Side-chain replacements in a minibinder against HypB

The target is the hydrogenase isoenzymes nickel incorporation protein HypB, from Bacteroidota.

Target sequence: MRNVLDKNQNKADEIRQLLKEKQITMFNFISSPGSGKTTILELICQEFAKKIRLGIIEGDAYTDRDAKRLAIYDVPVVQINTEGTCHLDSHSISKALEQLNLDELDVIIVENVGNLICPTAFDLGEHYRIAVVSTTEGDDKPIKYPMLFRESHAVILNKTDLIPYTNFSMEQFNKDLKSLNGSIPVFNISSTKKNGLHELMEWFGKCFKRVAGI

Starting binder sequence: RSFDEQLDKLIKQFGKPFSQRDFLMFIFMYLLSDKYTQSDFDKLYDNYGPRGMLKWLFEKISFDDLEDFFKDFLGDDDEDLRDFYDLYNYVMR

Co-folded model of the target and the binder:
Amino acid sequence: MRNVLDKNQNKADEIRQLLKEKQITMFNFISSPGSGKTTILELICQEFAKKIRLGIIEGDAYTDRDAKRLAIYDVPVVQINTEGTCHLDSHSISKALEQLNLDELDVIIVENVGNLICPTAFDLGEHYRIAVVSTTEGDDKPIKYPMLFRESHAVILNKTDLIPYTNFSMEQFNKDLKSLNGSIPVFNISSTKKNGLHELMEWFGKCFKRVAGI
Amino acid sequence: RSFDEQLDKLIKQFGKPFSQRDFLMFIFMYLLSDKYTQSDFDKLYDNYGPRGMLKWLFEKISFDDLEDFFKDFLGDDDEDLRDFYDLYNYVMR
Repeated sequence: MRNVLDKNQNKADEIRQLLKEKQITMFNFISSPGSGKTTILELICQEFAKKIRLGIIEGDAYTDRDAKRLAIYDVPVVQINTEGTCHLDSHSISKALEQLNLDELDVIIVENVGNLICPTAFDLGEHYRIAVVSTTEGDDKPIKYPMLFRESHAVILNKTDLIPYTNFSMEQFNKDLKSLNGSIPVFNISSTKKNGLHELMEWFGKCFKRVAGI
Repeated sequence: RSFDEQLDKLIKQFGKPFSQRDFLMFIFMYLLSDKYTQSDFDKLYDNYGPRGMLKWLFEKISFDDLEDFFKDFLGDDDEDLRDFYDLYNYVMR
């Protein structure tokens, strides 16, 4: 009998094939609570919503507040209420995809539940996995959550404007991250001060151009 | 058979490259995230280490809920669950 992870992987493989046929790229944002993830998504919408056909799947345990914030950017948003669970799975994503007009989309961004471990175990059929953490949570997340950082395609380190008020060591963070995933790009930003965004948005723009087949 | 050997054997059965800490945190967050945070896990694990943390989990979570969790992830035959039962008995003895 197949276990939970094998069943999830089978559906994720089907999703990945469907998205390939529709020429859609899907991003999975895995983040800690309070990392500023929804603000980062707002900035991505501001930059790209009129340049590409963008859809959002929003995972949340209890509320639709984040989905309402994103709705003002003229982007289709589907909310998945996880009913207290610590992750999304491929079944939930498959159901959310049925609520989107896939023929009118180029990119889907999934905002996962704010958890750094459970989401790493469940493939959603995504093409890119993006880790989001903040300086205010300390510099030891790569050591504490190595599976996330080994498997991520990029890291967004937010709240870098607050480093002077913390014990955060950029040197230690980068050293630990490099030991886990030496080629992973890291984007040092402040979403509230709007620092470091140019490099981040340029990177997303390159990823989006791959979907267009250029 | 040592604690580390038994725990590592069970972890290997999951088919994910979990460290002992990853595995214990996965159980903790999967079953208890309605009551506890990742920061709560960090404090508990730092105080107790892997054996103490596993004992804490086994005491906090009902046997039925633990068994259901391992059935979902490993299979529901007695052979599939043998390493879980052995580790539970070892830790809770």

All structures and binding effects described here were computed rather than measured.

Modelling the first mutant, M25Q, suggested unchanged binding to the target. Met25, in the binder's second helix, lay against target Ile117 and Tyr145. Glutamine, similar in length but polar, kept both contacts and added a hydrogen bond to Tyr145. Elsewhere, binder Asp42 lost its salt bridge with target Lys144, and binder Phe73 left target Phe122, so gains and losses may have cancelled. The starting design remained the baseline, the best design so far on which each mutant was built.

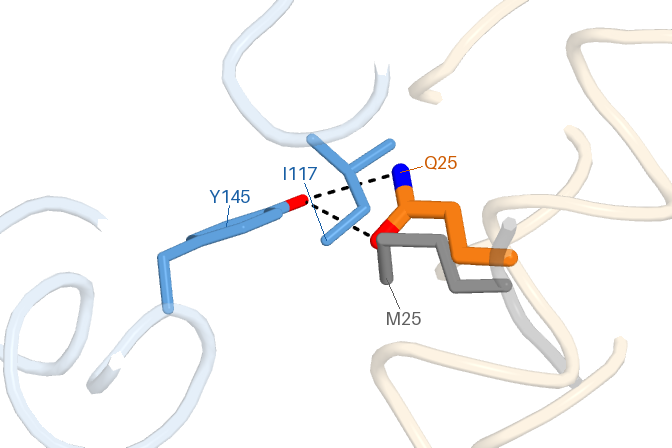
M25Q beside target Ile117 and Tyr145, with the old side chain in gray, the new one in orange and the target's residues in blue. Only one of the repeated predictions is pictured each time, with dashes for its possible hydrogen bonds; the text counts only contacts that most of the models share.

The predicted consequence of D34N was strengthened binding. This binder loop residue only grazed target Tyr62, whether it was aspartate or asparagine. The replacement removed a negative charge while keeping nearly the same shape, but the contacts did not explain the gain. Asn34 became part of the baseline.

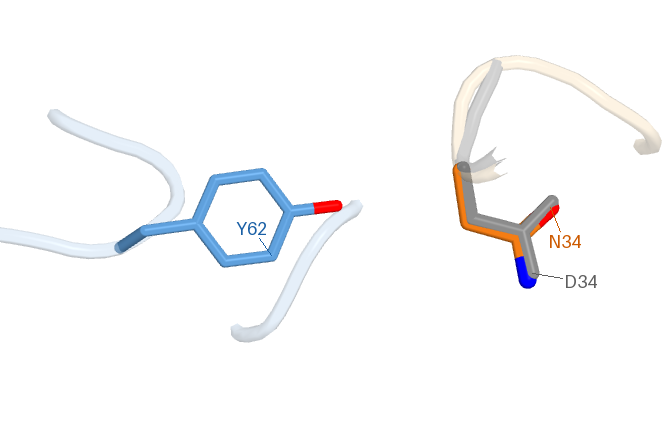
D34N next to target Tyr62.

K16R+D72P probably left the binder holding the target less tightly, according to the prediction. In a binder loop, Lys16 had touched target Leu5 and Ala121 and hydrogen-bonded to the Ala121 backbone. Arginine lost Leu5, bonded to the target's Thr120 backbone instead, and formed a salt bridge with target Glu151 while approaching the like charge of target Arg129. In the fifth helix, binder Pro72 kept the aspartate's contacts with target Val4, although neighbouring Phe73 lost target Phe122. Either charge repulsion or proline's rigid backbone could have been responsible, and neither replacement was kept.

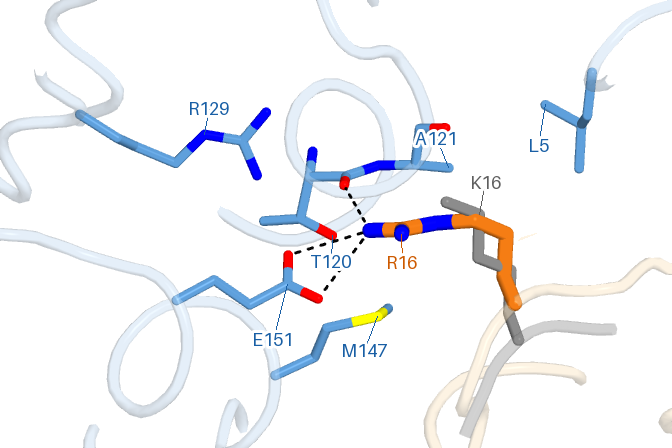
K16R among target Leu5, Thr120, Ala121, Arg129, Met147 and Glu151.

Calculations on D22L suggested far poorer binding. Asp22, in the binder's second helix, rested against target Ile117, which might seem a natural partner for leucine. Yet the mutant could not be placed reliably on the target, leaving no new contacts to interpret. The position may need a polar or acidic tip despite its hydrophobic neighbour. The baseline kept Asp22.

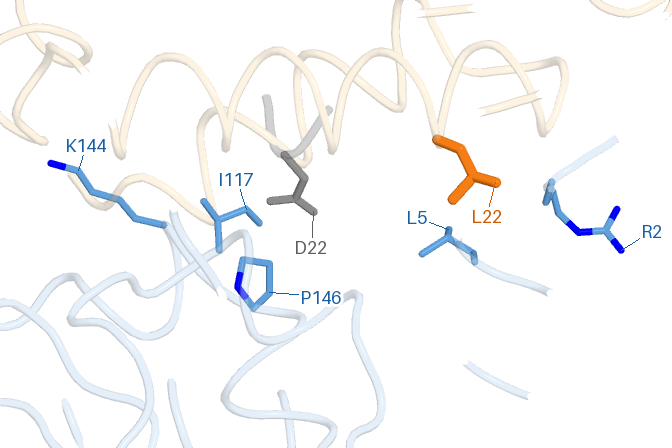
D22L laid onto the baseline's pose, near target Ile117, Lys144 and Pro146.

For E5D, the computed consequence was preserved binding. Neither glutamate nor aspartate at this position in the binder's first helix made lasting contact with the target. Shortening a side chain away from the interface while keeping its charge would be expected to matter little, and the baseline stayed as it was.

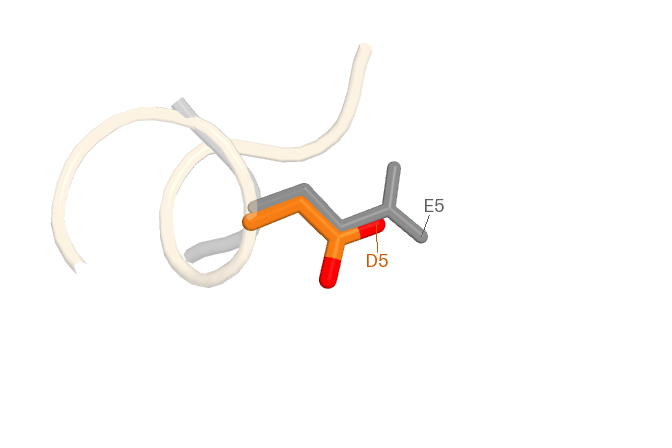
E5D, with no target residue close enough to be drawn.

F73M was predicted to leave the binder attached less tightly. Phe73, in the binder's fifth helix, nestled against target Val4, Leu5 and Phe122. Methionine retained Val4 and Leu5 and made a backbone hydrogen bond to target Asn3, but no longer reached Phe122. That contact had also disappeared in M25Q without a penalty, so the broader fit of a flat, rigid ring may have counted for more than any single partner. Phe73 was retained.

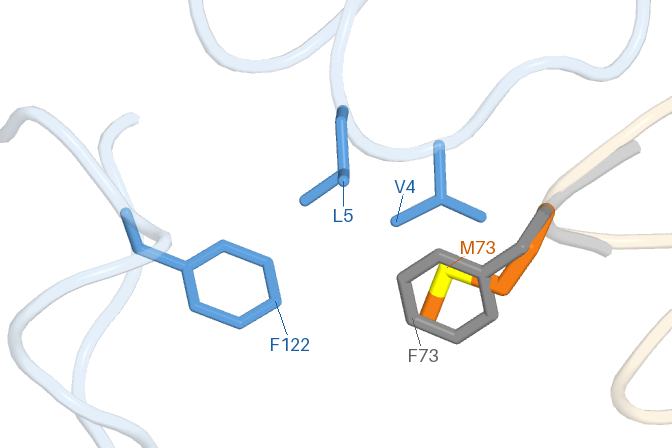
F73M against target Val4, Leu5 and Phe122.

Modelling S33Y+F73I suggested much poorer binding. Binder Ser33, in a loop, had only brushed target Gly84 and Cys86, while binder Phe73 had covered target Val4, Leu5 and Phe122. No trustworthy arrangement of the mutant complex emerged. Tyrosine might have crowded the target loop, or the shorter, branched isoleucine might have filled the ring's place badly, but their effects could not be separated. Both were dropped.

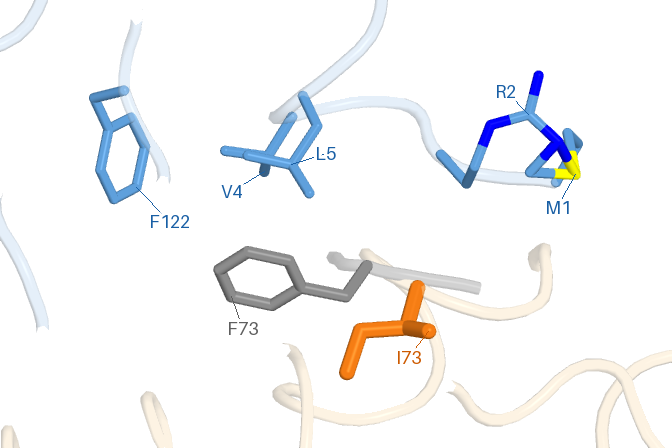
F73I laid onto the baseline's pose, near target Val4, Leu5 and Phe122.

The expected consequence of D22E was stronger binding. Where binder Asp22 had packed only against target Ile117, glutamate also reached Tyr145, Pro146 and Met147 and hydrogen-bonded to the Met147 backbone. Binder Phe18 gained contact with target Ile117, while binder Arg21 gave up a hydrogen bond to the backbone of target Lys144. The extra methylene apparently let the side chain lie along the hydrophobic surface and deliver its carboxylate to a backbone partner. Glu22 joined Asn34 in the baseline.

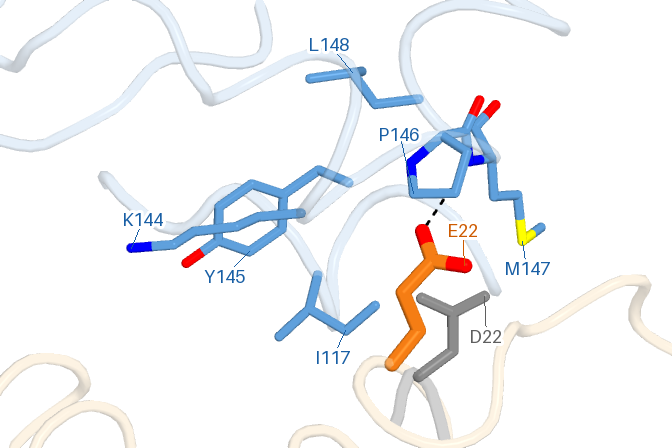
D22E among target Ile117, Tyr145, Pro146 and Met147.

By prediction, K16Q left the binder holding the target about as tightly. Glutamine in this binder loop stayed against target Leu5 and Ala121, but lost the lysine's contact with target Met147 and its hydrogen bond to the Ala121 backbone. Neither that bond nor the positive charge therefore seemed essential. With no gain, the replacement was not carried forward.

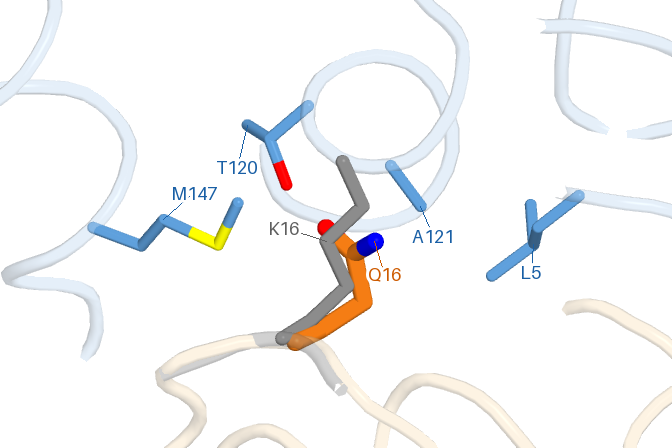
K16Q beside target Leu5, Thr120, Ala121 and Met147.

Calculations on E22L+D42V pointed to far poorer binding, and gave no dependable placement on the target. Binder Glu22 had spanned target Ile117, Tyr145, Pro146 and Met147, and a leucine side chain could not reproduce its hydrogen bond. Asp42, in the binder's third helix, had merely skimmed target Tyr145. The earlier D22L result made leucine the likelier cause, although valine could have contributed. The baseline was unchanged.

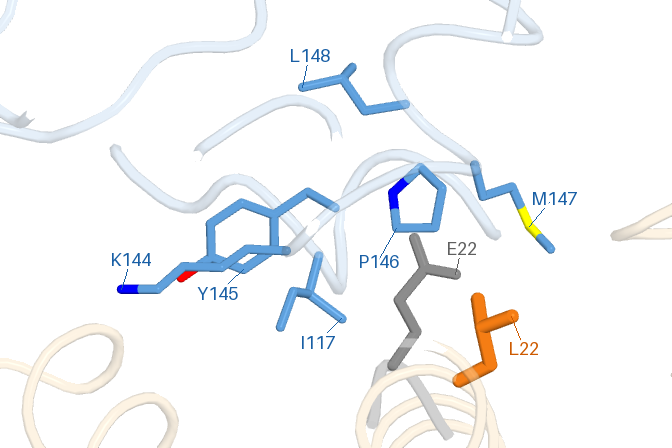
E22L with target Ile117, Tyr145, Pro146 and Met147.

The modelled consequence of E22I was greatly weakened binding. Isoleucine offered a hydrophobic surface for target Ile117 and Pro146 but nothing to accept a hydrogen bond from the Met147 backbone, and the mutant's position on the target was uncertain. Together with the leucine mutants, this suggested that hydrophobic bulk could not stand in for the acidic group at binder position 22. Glu22 stayed.

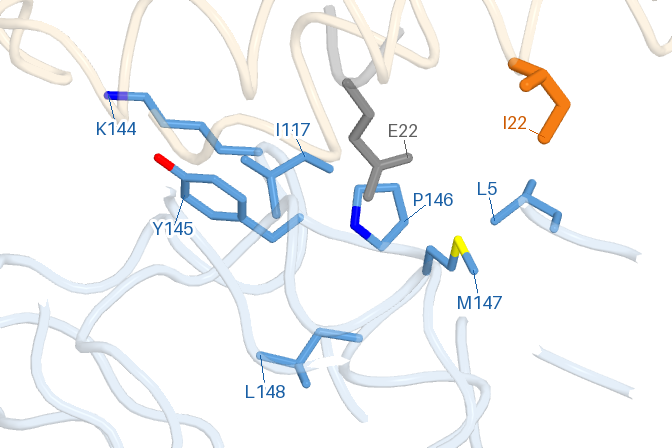
E22I laid onto the baseline's pose, near target Ile117, Tyr145, Pro146 and Met147.

F18L probably left binding just as tight, going by the model. Phe18, in a binder loop, touched target Ile117 and Met147, whereas the smaller leucine touched only Met147. Binder Lys16 also lost its hydrogen bond to the backbone of target Ala121. A hydrophobic contact with Met147 appeared sufficient here, but the baseline kept Phe18.

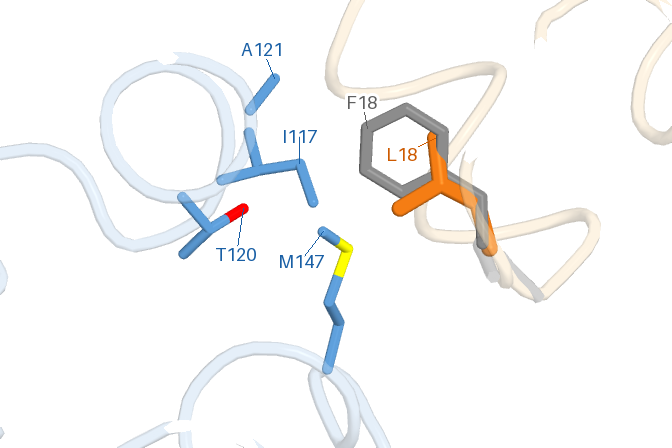
F18L near target Ile117, Thr120, Ala121 and Met147.

Modelling D72N suggested no real change in binding. In the binder's fifth helix, aspartate and asparagine both sat against target Val4 and shared a backbone-to-backbone hydrogen bond with it. Such a bond does not use the side chain, which probably explains why the charge was dispensable. The replacement was not adopted.

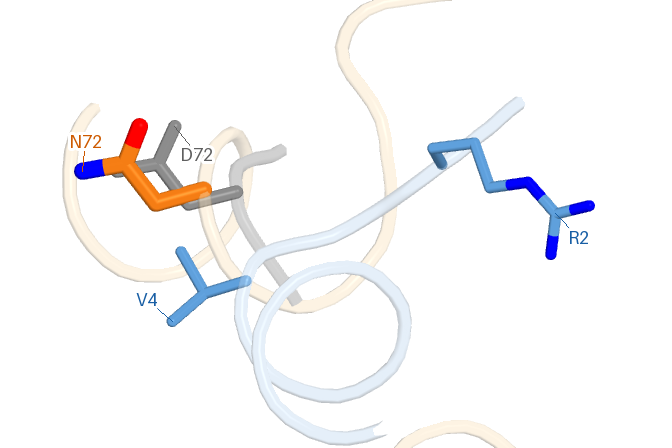
D72N next to target Arg2 and Val4.

For S33E, the predicted result was preserved binding. Binder Ser33 had scarcely met target Gly84 and Cys86, while the longer glutamate lay against target Thr85 and Cys86 and hydrogen-bonded to their backbones. The added contacts brought no clear benefit, perhaps because stripping water from a carboxylate cost about as much as the bonds returned. Ser33 remained in the baseline.

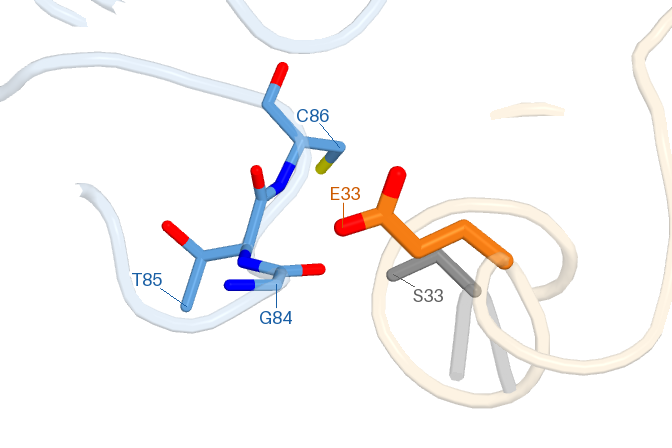
S33E alongside target Gly84, Thr85 and Cys86.

S19T+D65K was predicted to leave the binder gripping the target more tightly. At binder loop position 19, threonine made only the same glancing contact with target Pro146 as serine. Position 65, in the binder's fifth helix, reversed its charge without steadily touching the target in either form. Elsewhere, binder Gln38 gained packing against target Asn115, and binder Lys16 lost target Met147. A subtle change in loop shape or overall charge might have helped, but the contacts gave no clear reason and neither replacement was tested alone. Both entered the baseline.

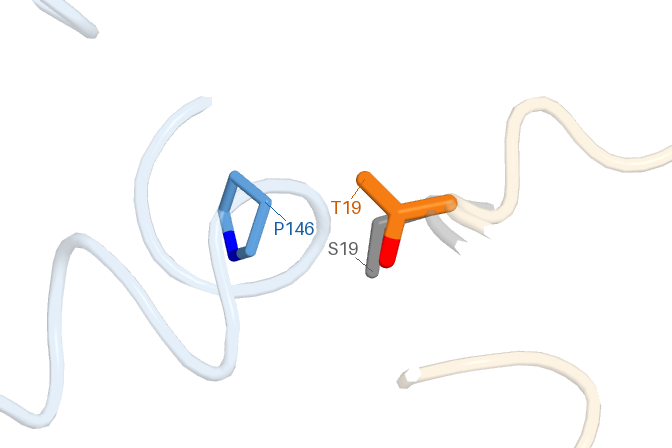
S19T beside target Pro146.

Calculations on Q38F suggested essentially unchanged binding. Gln38, in the binder's third helix, touched target Asn115 and hydrogen-bonded to target Tyr145 and the Leu116 backbone. Phenylalanine traded these for packing against target Leu116, Ile117 and Tyr145. Binder Arg21 gained a hydrogen bond to Tyr145 and binder Lys16 regained target Met147, while binder Phe18 and Met29 lost Ile117. Hydrophobic packing and these shifts seemed to compensate for the lost polar bonds. The baseline kept Gln38.

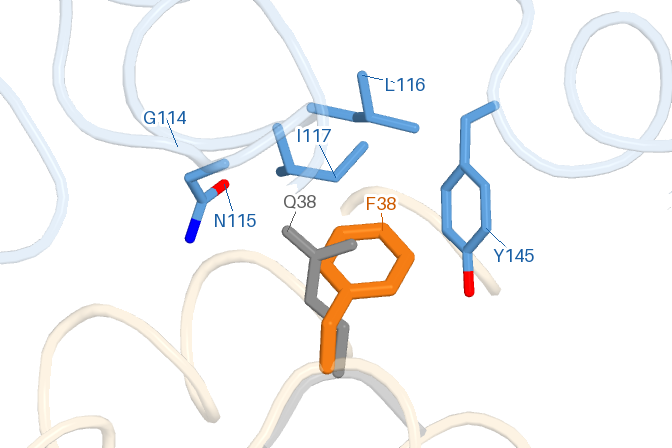
Q38F among target Asn115, Leu116, Ile117 and Tyr145.

The computed consequence of D42Y was severely weakened binding. Binder Asp42 made only light contact with target Lys144 and Tyr145, and the tyrosine mutant yielded no reliable bound structure. The large ring may have lacked room, or losing a negative charge near Lys144 may have hurt. A lightly touching position was evidently not free to take any side chain, and Asp42 stayed.

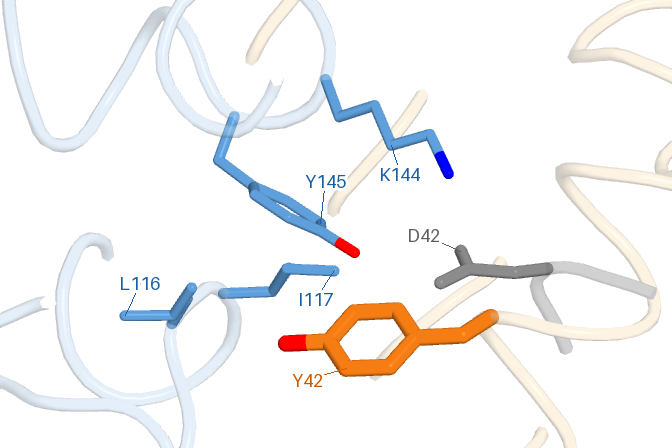
D42Y near target Leu116, Ile117, Lys144 and Tyr145.

In the model, M25I left the binder bound about as tightly. Isoleucine kept the methionine's contact with target Ile117 but not with Tyr145. Binder Phe18, Glu22 and Met29 lost Ile117, with Met29 meeting target Asn115 and Cys118 instead, while binder Gln38 picked Ile117 up. The patch seemed able to repack around a branched side chain, and the replacement was not kept.

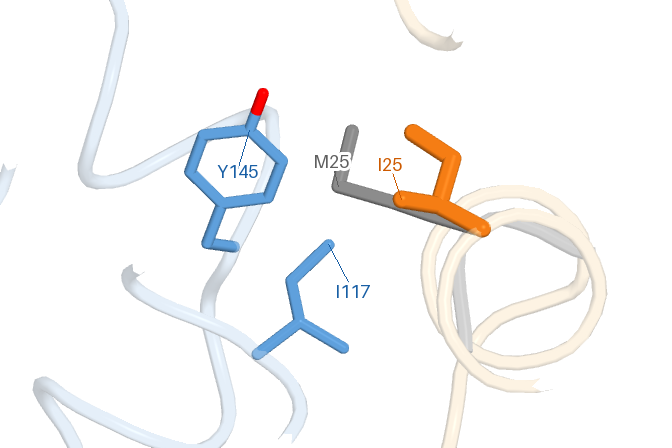
M25I against target Ile117 and Tyr145.

The best design overall carried S19T+D22E+D34N+D65K. It was predicted to bind far better than the starting design, and its interface was modelled with confidence.

Final binder sequence: RSFDEQLDKLIKQFGKPFTQREFLMFIFMYLLSNKYTQSDFDKLYDNYGPRGMLKWLFEKISFDKLEDFFKDFLGDDDEDLRDFYDLYNYVMR

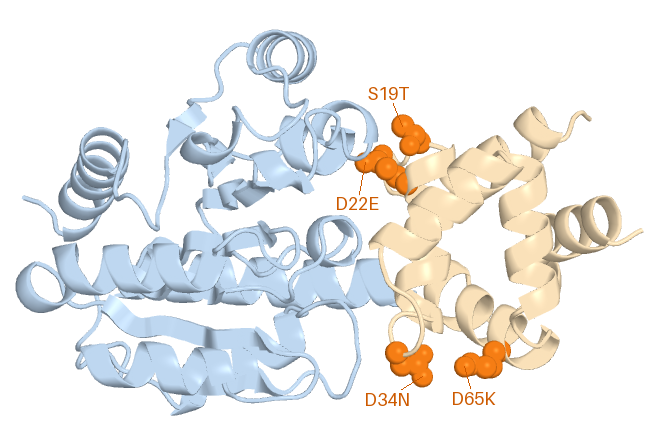
The whole final complex, with the target in pale blue, the binder in pale orange and the side chains that differ from the start as orange spheres.

The predictions favor a binder that covers the target's hydrophobic surface around Ile117, Phe122, Tyr145 and Met147 while hydrogen-bonding to nearby backbone. The binder's second helix carried much of this interface. Its clearest preference was at position 22, where glutamate reached the target's Met147 backbone, aspartate did less well, and leucine and isoleucine did far worse. Binder Phe26 covered target Cys118, Ala121 and Phe122, and binder Met29 and Tyr30 met target Cys86, although these positions were never varied. At binder position 73, the predictions favor an aromatic ring against target Val4, Leu5 and Phe122.

Other binder positions allowed more choice: lysine or glutamine at 16, phenylalanine or leucine at 18, methionine, glutamine or isoleucine at 25, serine or glutamate at 33, glutamine or phenylalanine at 38, and aspartate or asparagine at 72. The predictions also favor binder Asn34 and the pair Thr19 and Lys65, for reasons the contacts left open. They argue against an aliphatic side chain at 22, methionine at 73 and tyrosine at 42, and against the combinations K16R+D72P and S33Y+F73I.